# Replacements in an antibody Fv against FlgN

The starting design is an antibody Fv modelled against a largely helical surface of FlgN from Negativicutes, possibly a single domain of that protein. All structures here are computed, and all binding outcomes are predictions drawn from them rather than measurements.

Target sequence: MKAPKELWQDYYFLTQEMSKFLIRNDIDLFFELMNQREKIQAELDNCEDAYKRTAEGRSLLESIRLTNQGISHRLQFLLNTAKQQETVSNAYDGYGERPVGNRLDQKS

Starting design: VH: QITLKESGPTLVKPTQTLTLTCTVSGFSLTRKEVNWIRQPPGKALEWLGVIYPNGNPSYNAAFMSRLTITKDNSKNQVVLTMNNMDPVDTATYYCARIWSGWGTYALDYWGQGTLVTVSS VL: DIQMTQSPSSLSASVGDRVTITCKASQDIIDFLAWYQQKPGKAPKLLIYDASNRFTGVPDRFSGSGYGTDFTFTISSLQPEDIATYFCQQYLVTPYTFGQGTKLEIK

A model of the two together, with the target as the first chain:
Amino acid sequence: MKAPKELWQDYYFLTQEMSKFLIRNDIDLFFELMNQREKIQAELDNCEDAYKRTAEGRSLLESIRLTNQGISHRLQFLLNTAKQQETVSNAYDGYGERPVGNRLDQKS
Amino acid sequence: QITLKESGPTLVKPTQTLTLTCTVSGFSLTRKEVNWIRQPPGKALEWLGVIYPNGNPSYNAAFMSRLTITKDNSKNQVVLTMNNMDPVDTATYYCARIWSGWGTYALDYWGQGTLVTVSS
Amino acid sequence: DIQMTQSPSSLSASVGDRVTITCKASQDIIDFLAWYQQKPGKAPKLLIYDASNRFTGVPDRFSGSGYGTDFTFTISSLQPEDIATYFCQQYLVTPYTFGQGTKLEIK
Repeated sequence: MKAPKELWQDYYFLTQEMSKFLIRNDIDLFFELMNQREKIQAELDNCEDAYKRTAEGRSLLESIRLTNQGISHRLQFLLNTAKQQETVSNAYDGYGERPVGNRLDQKS
Repeated sequence: QITLKESGPTLVKPTQTLTLTCTVSGFSLTRKEVNWIRQPPGKALEWLGVIYPNGNPSYNAAFMSRLTITKDNSKNQVVLTMNNMDPVDTATYYCARIWSGWGTYALDYWGQGTLVTVSS
Repeated sequence: DIQMTQSPSSLSASVGDRVTITCKASQDIIDFLAWYQQKPGKAPKLLIYDASNRFTGVPDRFSGSGYGTDFTFTISSLQPEDIATYFCQQYLVTPYTFGQGTKLEIK
């Protein structure tokens, strides 16, 4: 079982890879990476907050938050184009329980 | 449709043990944590604790000596047990879930709440 | 624990007014902050998450901003149905903590 620091580092790595392949328009690999990140999130949901309280942990979380925001904006852009809209919407609708208020849900 | 509903006694005597049940629908307790929050009349909300998908709880240190949170995944039930109740524990008790996907932990769905009065 | 301090504790405004409520965290919480609306006798409803994102179905007169320790919630044009108490909440680390609330009334 990985320590919380290693789990957050894996989460960070996967987030960066998701961003990279989304920019390259490799949607299949993007969602494969997202599924892997979801598994790490499930382990993190069972972890204490000690790492998040450290300076390193805070900095890593900040980087994750900024990159996630970029991913979200890029997905919204793709959703708004007719060519990519069905693919992104179908794959996103298959991502677990979607959060209420996700901006990608605005386009249907 | 996602729902949470609290049930249990509305009146408890001092020193007694409170047991509340949160029944959930529209999501799986094996994938989502459930939180307990209370609100004393006219006061701020207080986070009590959480039960994670793997069945491990985490508690607010202010309550952890008296508080137990358990669940039964197959019954879609989360159970709060709080020992040694005192009149200051009079509050509306809520269960709520955290949406942890995409890095947010906001409490997106709340139960209606149940008022528990602690009085002799 | 991270303390959340709201200001003001109560506020009276007219329909159409711009309303601003602030929330200060005792420690840097990045953007892990939500705003809730609570009407008497009801459970809180999520309005704003991650400091600035509107929850689905929330009217665009509601907005949030801020980063780190200082956060602002704004109603751009107050409506009669906006009478409620408003709370901020941090969710960076447990225990998750709430502001004491701001009671908003129409004068």

Binder residues carry H: or L: for the heavy or light chain, each numbered sequentially. Unprefixed residues belong to the target.

CDR-H3 rests H:Trp102 against Met34, Ile71, Leu75 and Tyr95, while CDR-H2 meets Asp45 and Asn46. L:Asp31 and L:Asp50 form salt bridges with Arg65, and CDR-L3 lies along Asp49, Lys52, Arg53 and Arg58.

## H:Trp99→Leu + L:Asn53→Tyr

The predicted verdict on this pair is a greatly impaired binder. H:Trp99 in CDR-H3 originally lies against Pro99, while L:Asn53 in CDR-L2 has no stable contact. The candidate cannot be placed reliably, perhaps because leucine lacks the broad ring that suits proline.

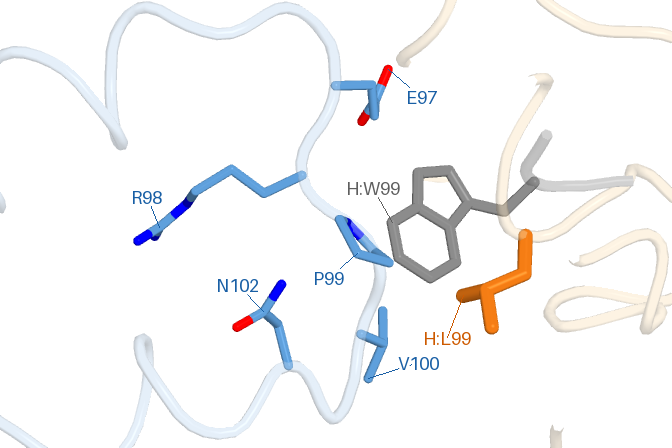
H:Trp99→Leu overlaid on the earlier pose near Pro99, with the old side chain gray, the new one orange and target residues blue. These views use one predicted model apiece and draw its polar contacts as dashes; the text goes by what most predictions agree on, which may be fewer bonds.

## H:Gly103→Tyr + L:Asp31→Phe

In the model, these replacements make the binder far less sticky. Both original residues engage Arg65, H:Gly103 through a backbone hydrogen bond and L:Asp31 through a salt bridge. No dependable pose emerges, and losing the charge pair is one plausible cause.

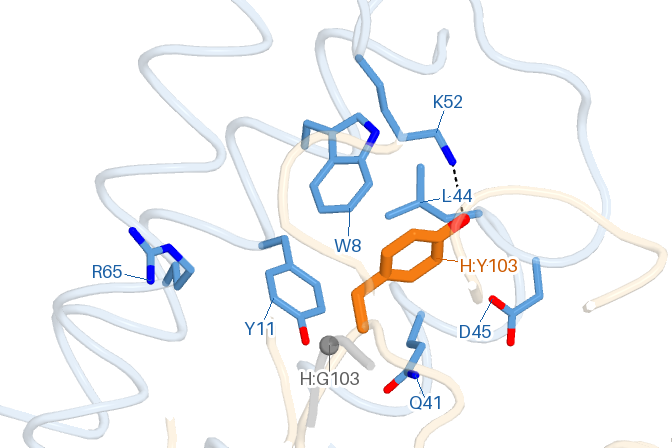
H:Gly103→Tyr with Trp8, Tyr11, Gln41 and Arg65.

## H:Lys32→Ser + L:Phe55→Tyr

Introduced together, these replacements are a large setback for predicted binding. Neither original residue, in CDR-H1 and CDR-L2 respectively, touches the target consistently, so the contacts do not explain why the pose becomes uncertain.

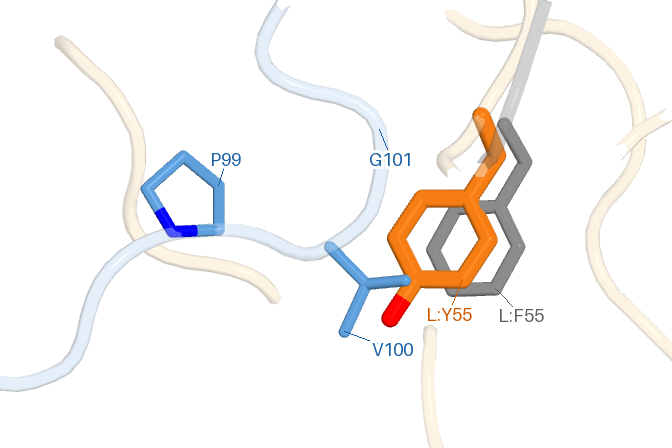
L:Phe55→Tyr on the earlier pose, near Pro99, Val100 and Gly101.

## H:Trp102→Asn + L:Leu92→Lys

When this pair enters the running best, computed binding is greatly weakened. H:Trp102 originally covers a hydrophobic patch, and L:Leu92 leans on Arg58 while its backbone bonds to Lys52. The candidate has no reliable pose. Asparagine may cover the patch poorly, and lysine may repel its basic neighbours.

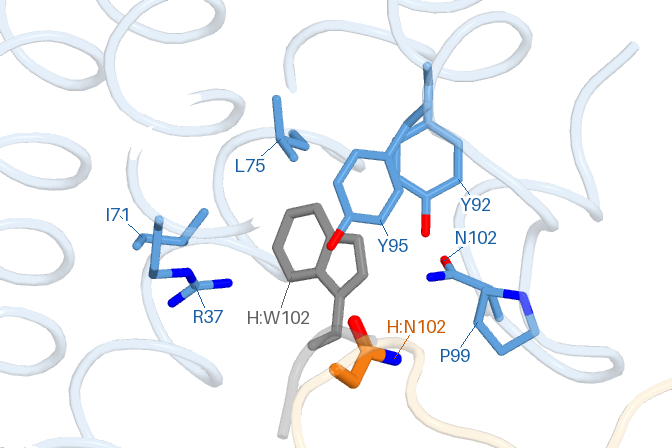
H:Trp102→Asn on the earlier pose, near Ile71, Leu75 and Tyr95.

## L:Tyr49→Thr

This single replacement is predicted to give a severely impaired binder. The framework tyrosine has no persistent target contact, yet without it the pose is uncertain. It may support neighbouring loops, though the contacts cannot show this.

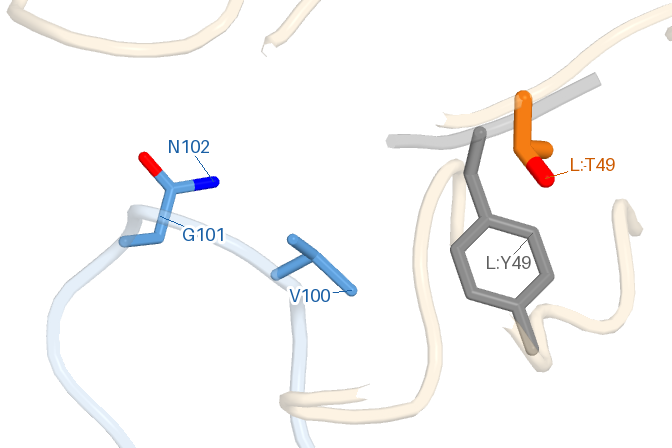
L:Tyr49→Thr with Val100, Gly101 and Asn102.

## H:Gly26→Arg + H:Tyr52→Gln

These replacements are expected to loosen the binder's grip greatly. H:Gly26 in CDR-H1 has no regular partner, whereas H:Tyr52 in CDR-H2 sits against Asp45 and Asn46. The candidate finds no convincing placement, which could reflect lost packing or an altered CDR-H1 backbone.

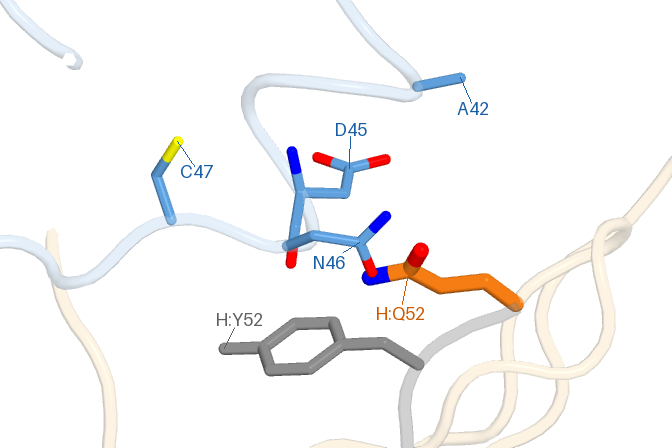
H:Tyr52→Gln with Asp45, Asn46 and Cys47.

## H:Thr104→Trp

Tryptophan here is a setback for predicted binding. The original CDR-H3 threonine only grazes Arg65, and the candidate's pose is uncertain. A much larger side chain may disturb the loop. The starting design remains the running best.

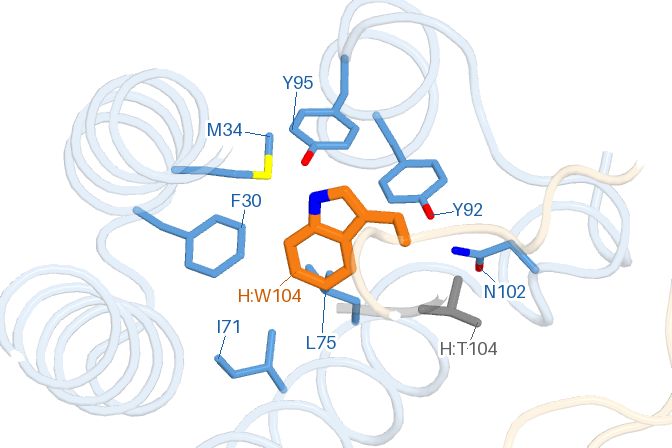
H:Thr104→Trp on the earlier pose, near Met34, Ile71 and Tyr95.

## H:Gly103→Leu + L:Phe32→Tyr

With this pair introduced, modelled binding improves, and both replacements are carried forward. H:Leu103 gives up glycine's backbone bond to Arg65 and settles against Trp8 and Tyr11, aromatic partners well suited to a hydrophobic side chain. In CDR-L1, L:Tyr32 lies against Arg65 as phenylalanine does.

The pose shifts: H:Trp102 gains contact with Arg37 and a backbone bond to Arg65, H:Tyr52 bonds to the Asp45 backbone, and H:Asn54 releases Asn46. The leucine's packing is a plausible contributor, but neither replacement is tested alone.

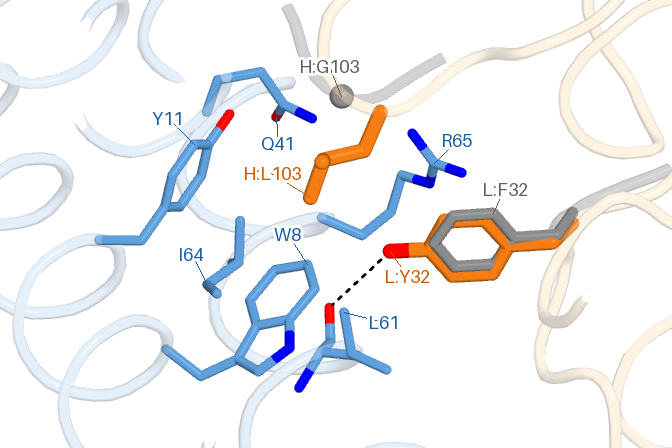
H:Gly103→Leu + L:Phe32→Tyr with Trp8, Tyr11, Leu61 and Arg65.

## H:Ser100→Gln

The computed verdict on glutamine is a much poorer binder. In the running best, this CDR-H3 serine shares a backbone-to-backbone hydrogen bond with Arg103. The candidate lacks a trustworthy pose, possibly because a longer side chain hinders that close approach.

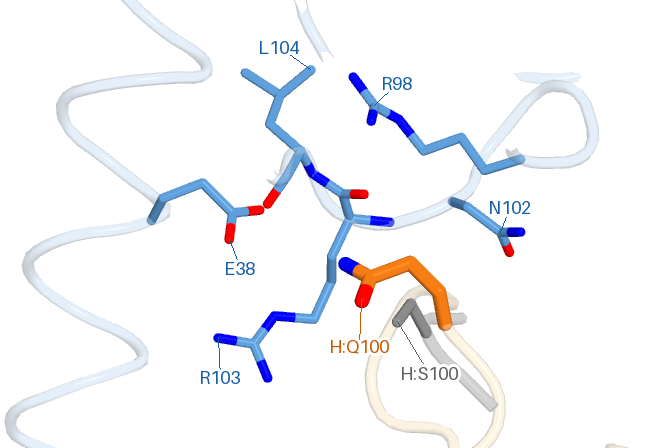
H:Ser100→Gln on the earlier pose, near Asn102, Arg103 and Leu104.

## H:Arg31→Trp + L:Ile30→Asn

This pair renders the modelled binder far less sticky. H:Arg31 in CDR-H1 merely brushes Asp105 and Lys107, but L:Ile30 in CDR-L1 nestles among Arg58, Leu61 and Glu62. No clear pose remains. Polar asparagine may fill that site poorly, although the added tryptophan could also be responsible.

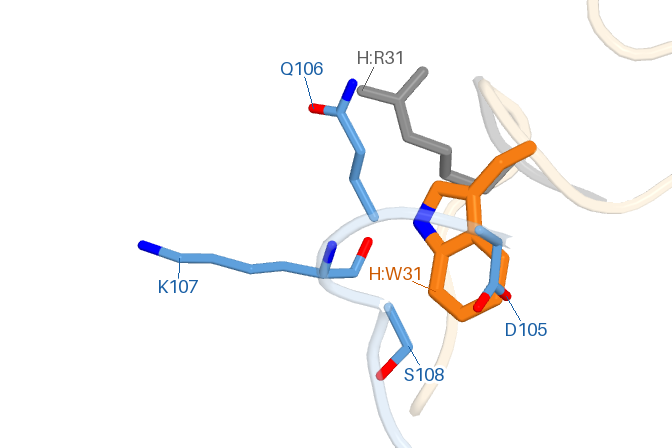
H:Arg31→Trp on the earlier pose, near Asp105 and Lys107.

## H:Ser100→Glu

Glutamate here is a major setback for predicted binding. Serine's backbone partner is Arg103, yet offering an opposite charge leaves the pose unresolved. Since glutamine fares similarly, size seems a likelier problem than charge.

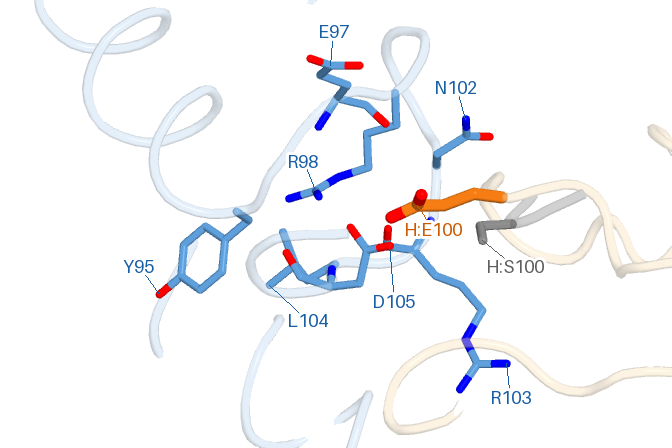
H:Ser100→Glu on the earlier pose, near Arg98 and Arg103.

## H:Tyr52→Arg + L:Leu92→Phe

When these replacements enter the running best, predicted binding improves, and both are kept. H:Arg52 stays against Asp45, exchanging tyrosine's bond to its backbone for a salt bridge. L:Phe92 retains its backbone bond to Lys52 and adds packing against Lys52, Arg58 and Leu61, whose aliphatic portions suit a flat ring.

The pose shifts, costing the H:Tyr105 bond to Gln41 and the packing of L:Asp50 against Arg65. Either replacement, or both, could account for the gain.

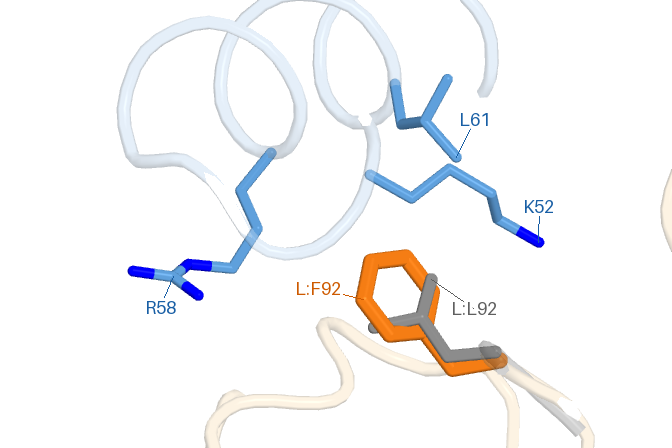
L:Leu92→Phe with Lys52, Arg58 and Leu61.

## H:Arg52→Ile + L:Asp28→Glu

The prediction for this pair is a badly impaired binder. Beforehand, H:Arg52 pairs with Asp45 and L:Asp28 in CDR-L1 touches Arg58; afterwards, no pose is dependable. Isoleucine cannot form the salt bridge, which may matter, but the longer light-chain acid could contribute too.

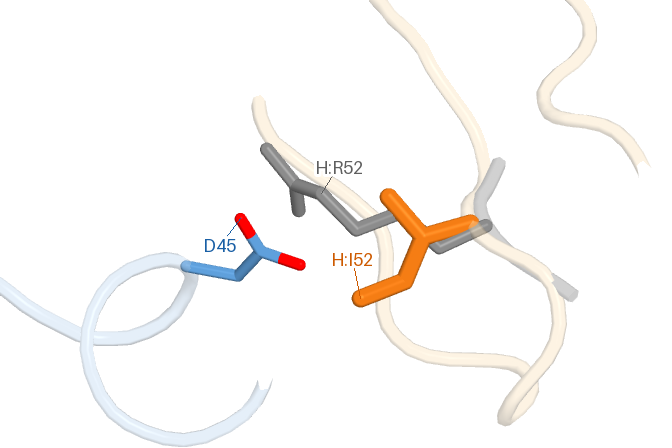
H:Arg52→Ile on the earlier pose, beside Asp45.

## H:Glu33→Arg

Arginine makes the binder stickier in the model and is carried forward. The CDR-H1 glutamate has no lasting contact, whereas H:Arg33 lies against Asp45 and hydrogen-bonds to the backbones of Asp45 and Cys47. A long, positive donor probably suits this acidic helix end and its exposed carbonyls.

As the pose shifts, H:Arg52 leaves Asp45 for Asn46 and Cys47, bonding to the latter's backbone, and L:Asp28 loses its packing against Arg58.

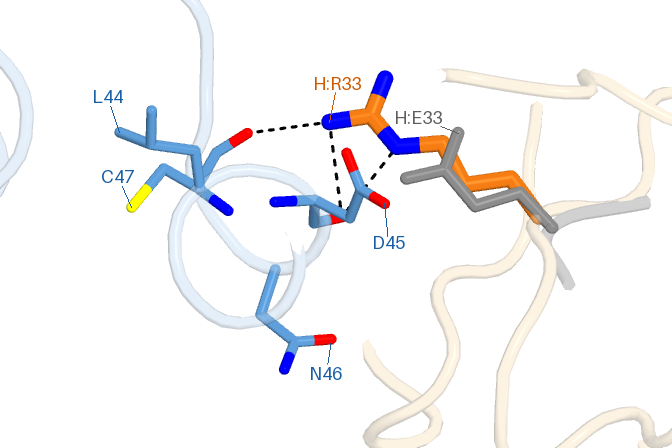
H:Glu33→Arg near Asp45 and Cys47, with the old binder overlaid on the new pose.

## H:Arg52→Thr + H:Tyr105→Gln

Together, these replacements are a large setback for computed binding. H:Arg52 spans Asn46, Cys47 and Glu48, but threonine only skims Ala42. H:Tyr105 in CDR-H3 hydrogen-bonds to Gln41 and Asp45, while glutamine holds no regular contact. Both new side chains may be too short, and a salt bridge from H:Arg33 to Asp45 in the shifted pose apparently fails to compensate.

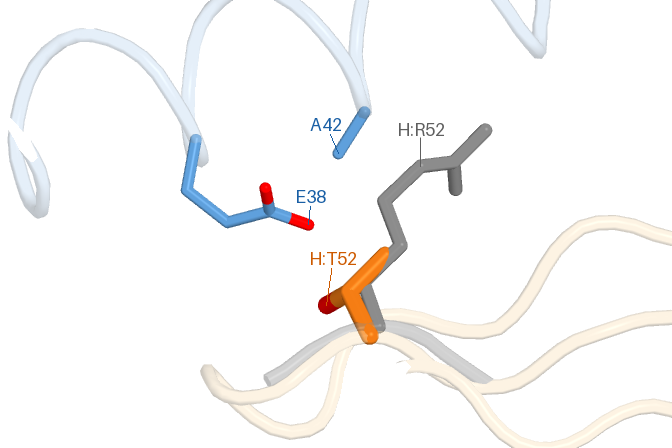
H:Arg52→Thr near Glu38 and Ala42, with the old binder overlaid on the new pose.

## H:Tyr105→Phe + L:Asp28→Tyr

This pair leaves predicted binding essentially unchanged and is not kept. Lacking the hydroxyl, H:Phe105 loses the bonds to Gln41 and Asp45. L:Tyr28 trades aspartate's salt bridge and backbone bond with Arg58 for packing against Arg58 and Glu62 and a hydrogen bond to Glu62. Gains and losses may cancel.

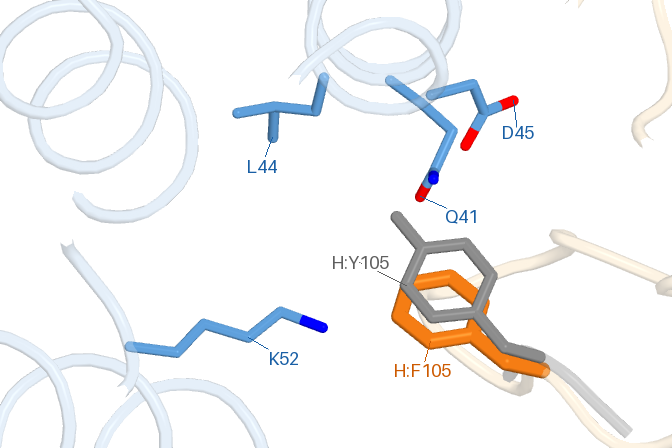
H:Tyr105→Phe with Gln41, Asp45 and Lys52.

## H:Arg52→Ile + L:Asp50→Asn

The modelled verdict on this pair is a far weaker binder. H:Ile52 loses arginine's hold on Asn46 through Glu48 and scarcely reaches Asp45 and Asn46. In CDR-L2, neutral L:Asn50 forfeits the salt bridge and only brushes Arg65. The pose shifts, and both losses plausibly contribute.

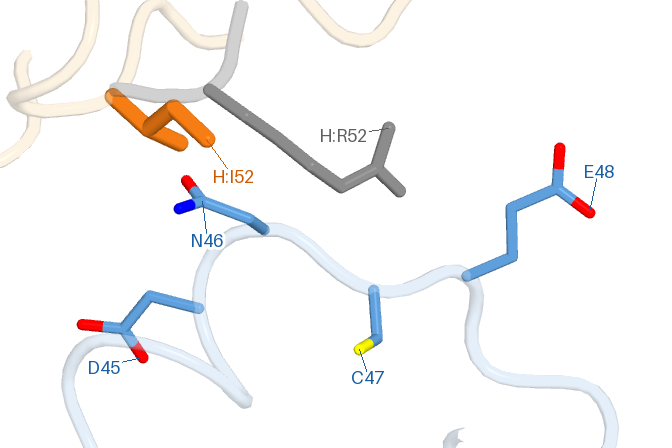
H:Arg52→Ile with Asp45, Asn46, Cys47 and Glu48.

## The overall best and what the target favors

The overall best carries H:Glu33→Arg + H:Tyr52→Arg + H:Gly103→Leu + L:Phe32→Tyr + L:Leu92→Phe. It is predicted to bind far better than the starting design, with a confidently modelled interface.

Final design: VH: QITLKESGPTLVKPTQTLTLTCTVSGFSLTRKRVNWIRQPPGKALEWLGVIRPNGNPSYNAAFMSRLTITKDNSKNQVVLTMNNMDPVDTATYYCARIWSGWLTYALDYWGQGTLVTVSS VL: DIQMTQSPSSLSASVGDRVTITCKASQDIIDYLAWYQQKPGKAPKLLIYDASNRFTGVPDRFSGSGYGTDFTFTISSLQPEDIATYFCQQYFVTPYTFGQGTKLEIK

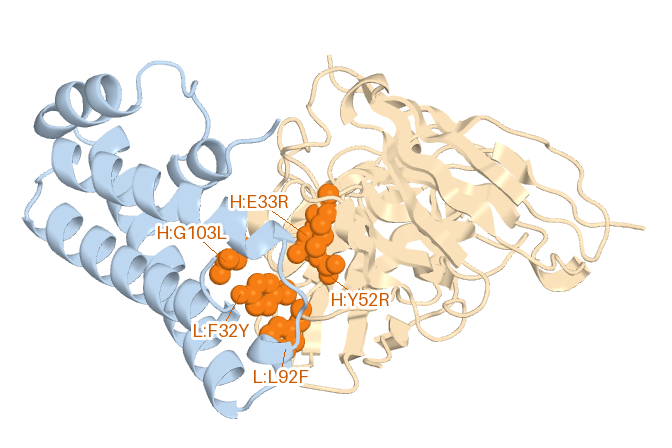
The final complex, with the target pale blue, the binder pale orange and replaced side chains as orange spheres.

The predictions favor complementary charges at two sites: arginines at H:33 and H:52 facing Asp45 through Glu48, and aspartates at L:31 and L:50 facing Arg65. They also favor hydrophobic or aromatic packing, with H:Trp102 on Met34 and Ile71, H:Leu103 on Trp8 and Tyr11, and L:Ile30, L:Tyr32 and L:Phe92 around Leu61. Among the gains, only H:Arg33 is isolated by a single replacement.

The predictions argue against glutamine or glutamate at H:100, tryptophan at H:104 and threonine at L:49. More tentatively, because the evidence comes from pairs, they disfavor shortening H:Arg52, removing the acids around Arg65, or putting polar side chains at the hydrophobic packing positions.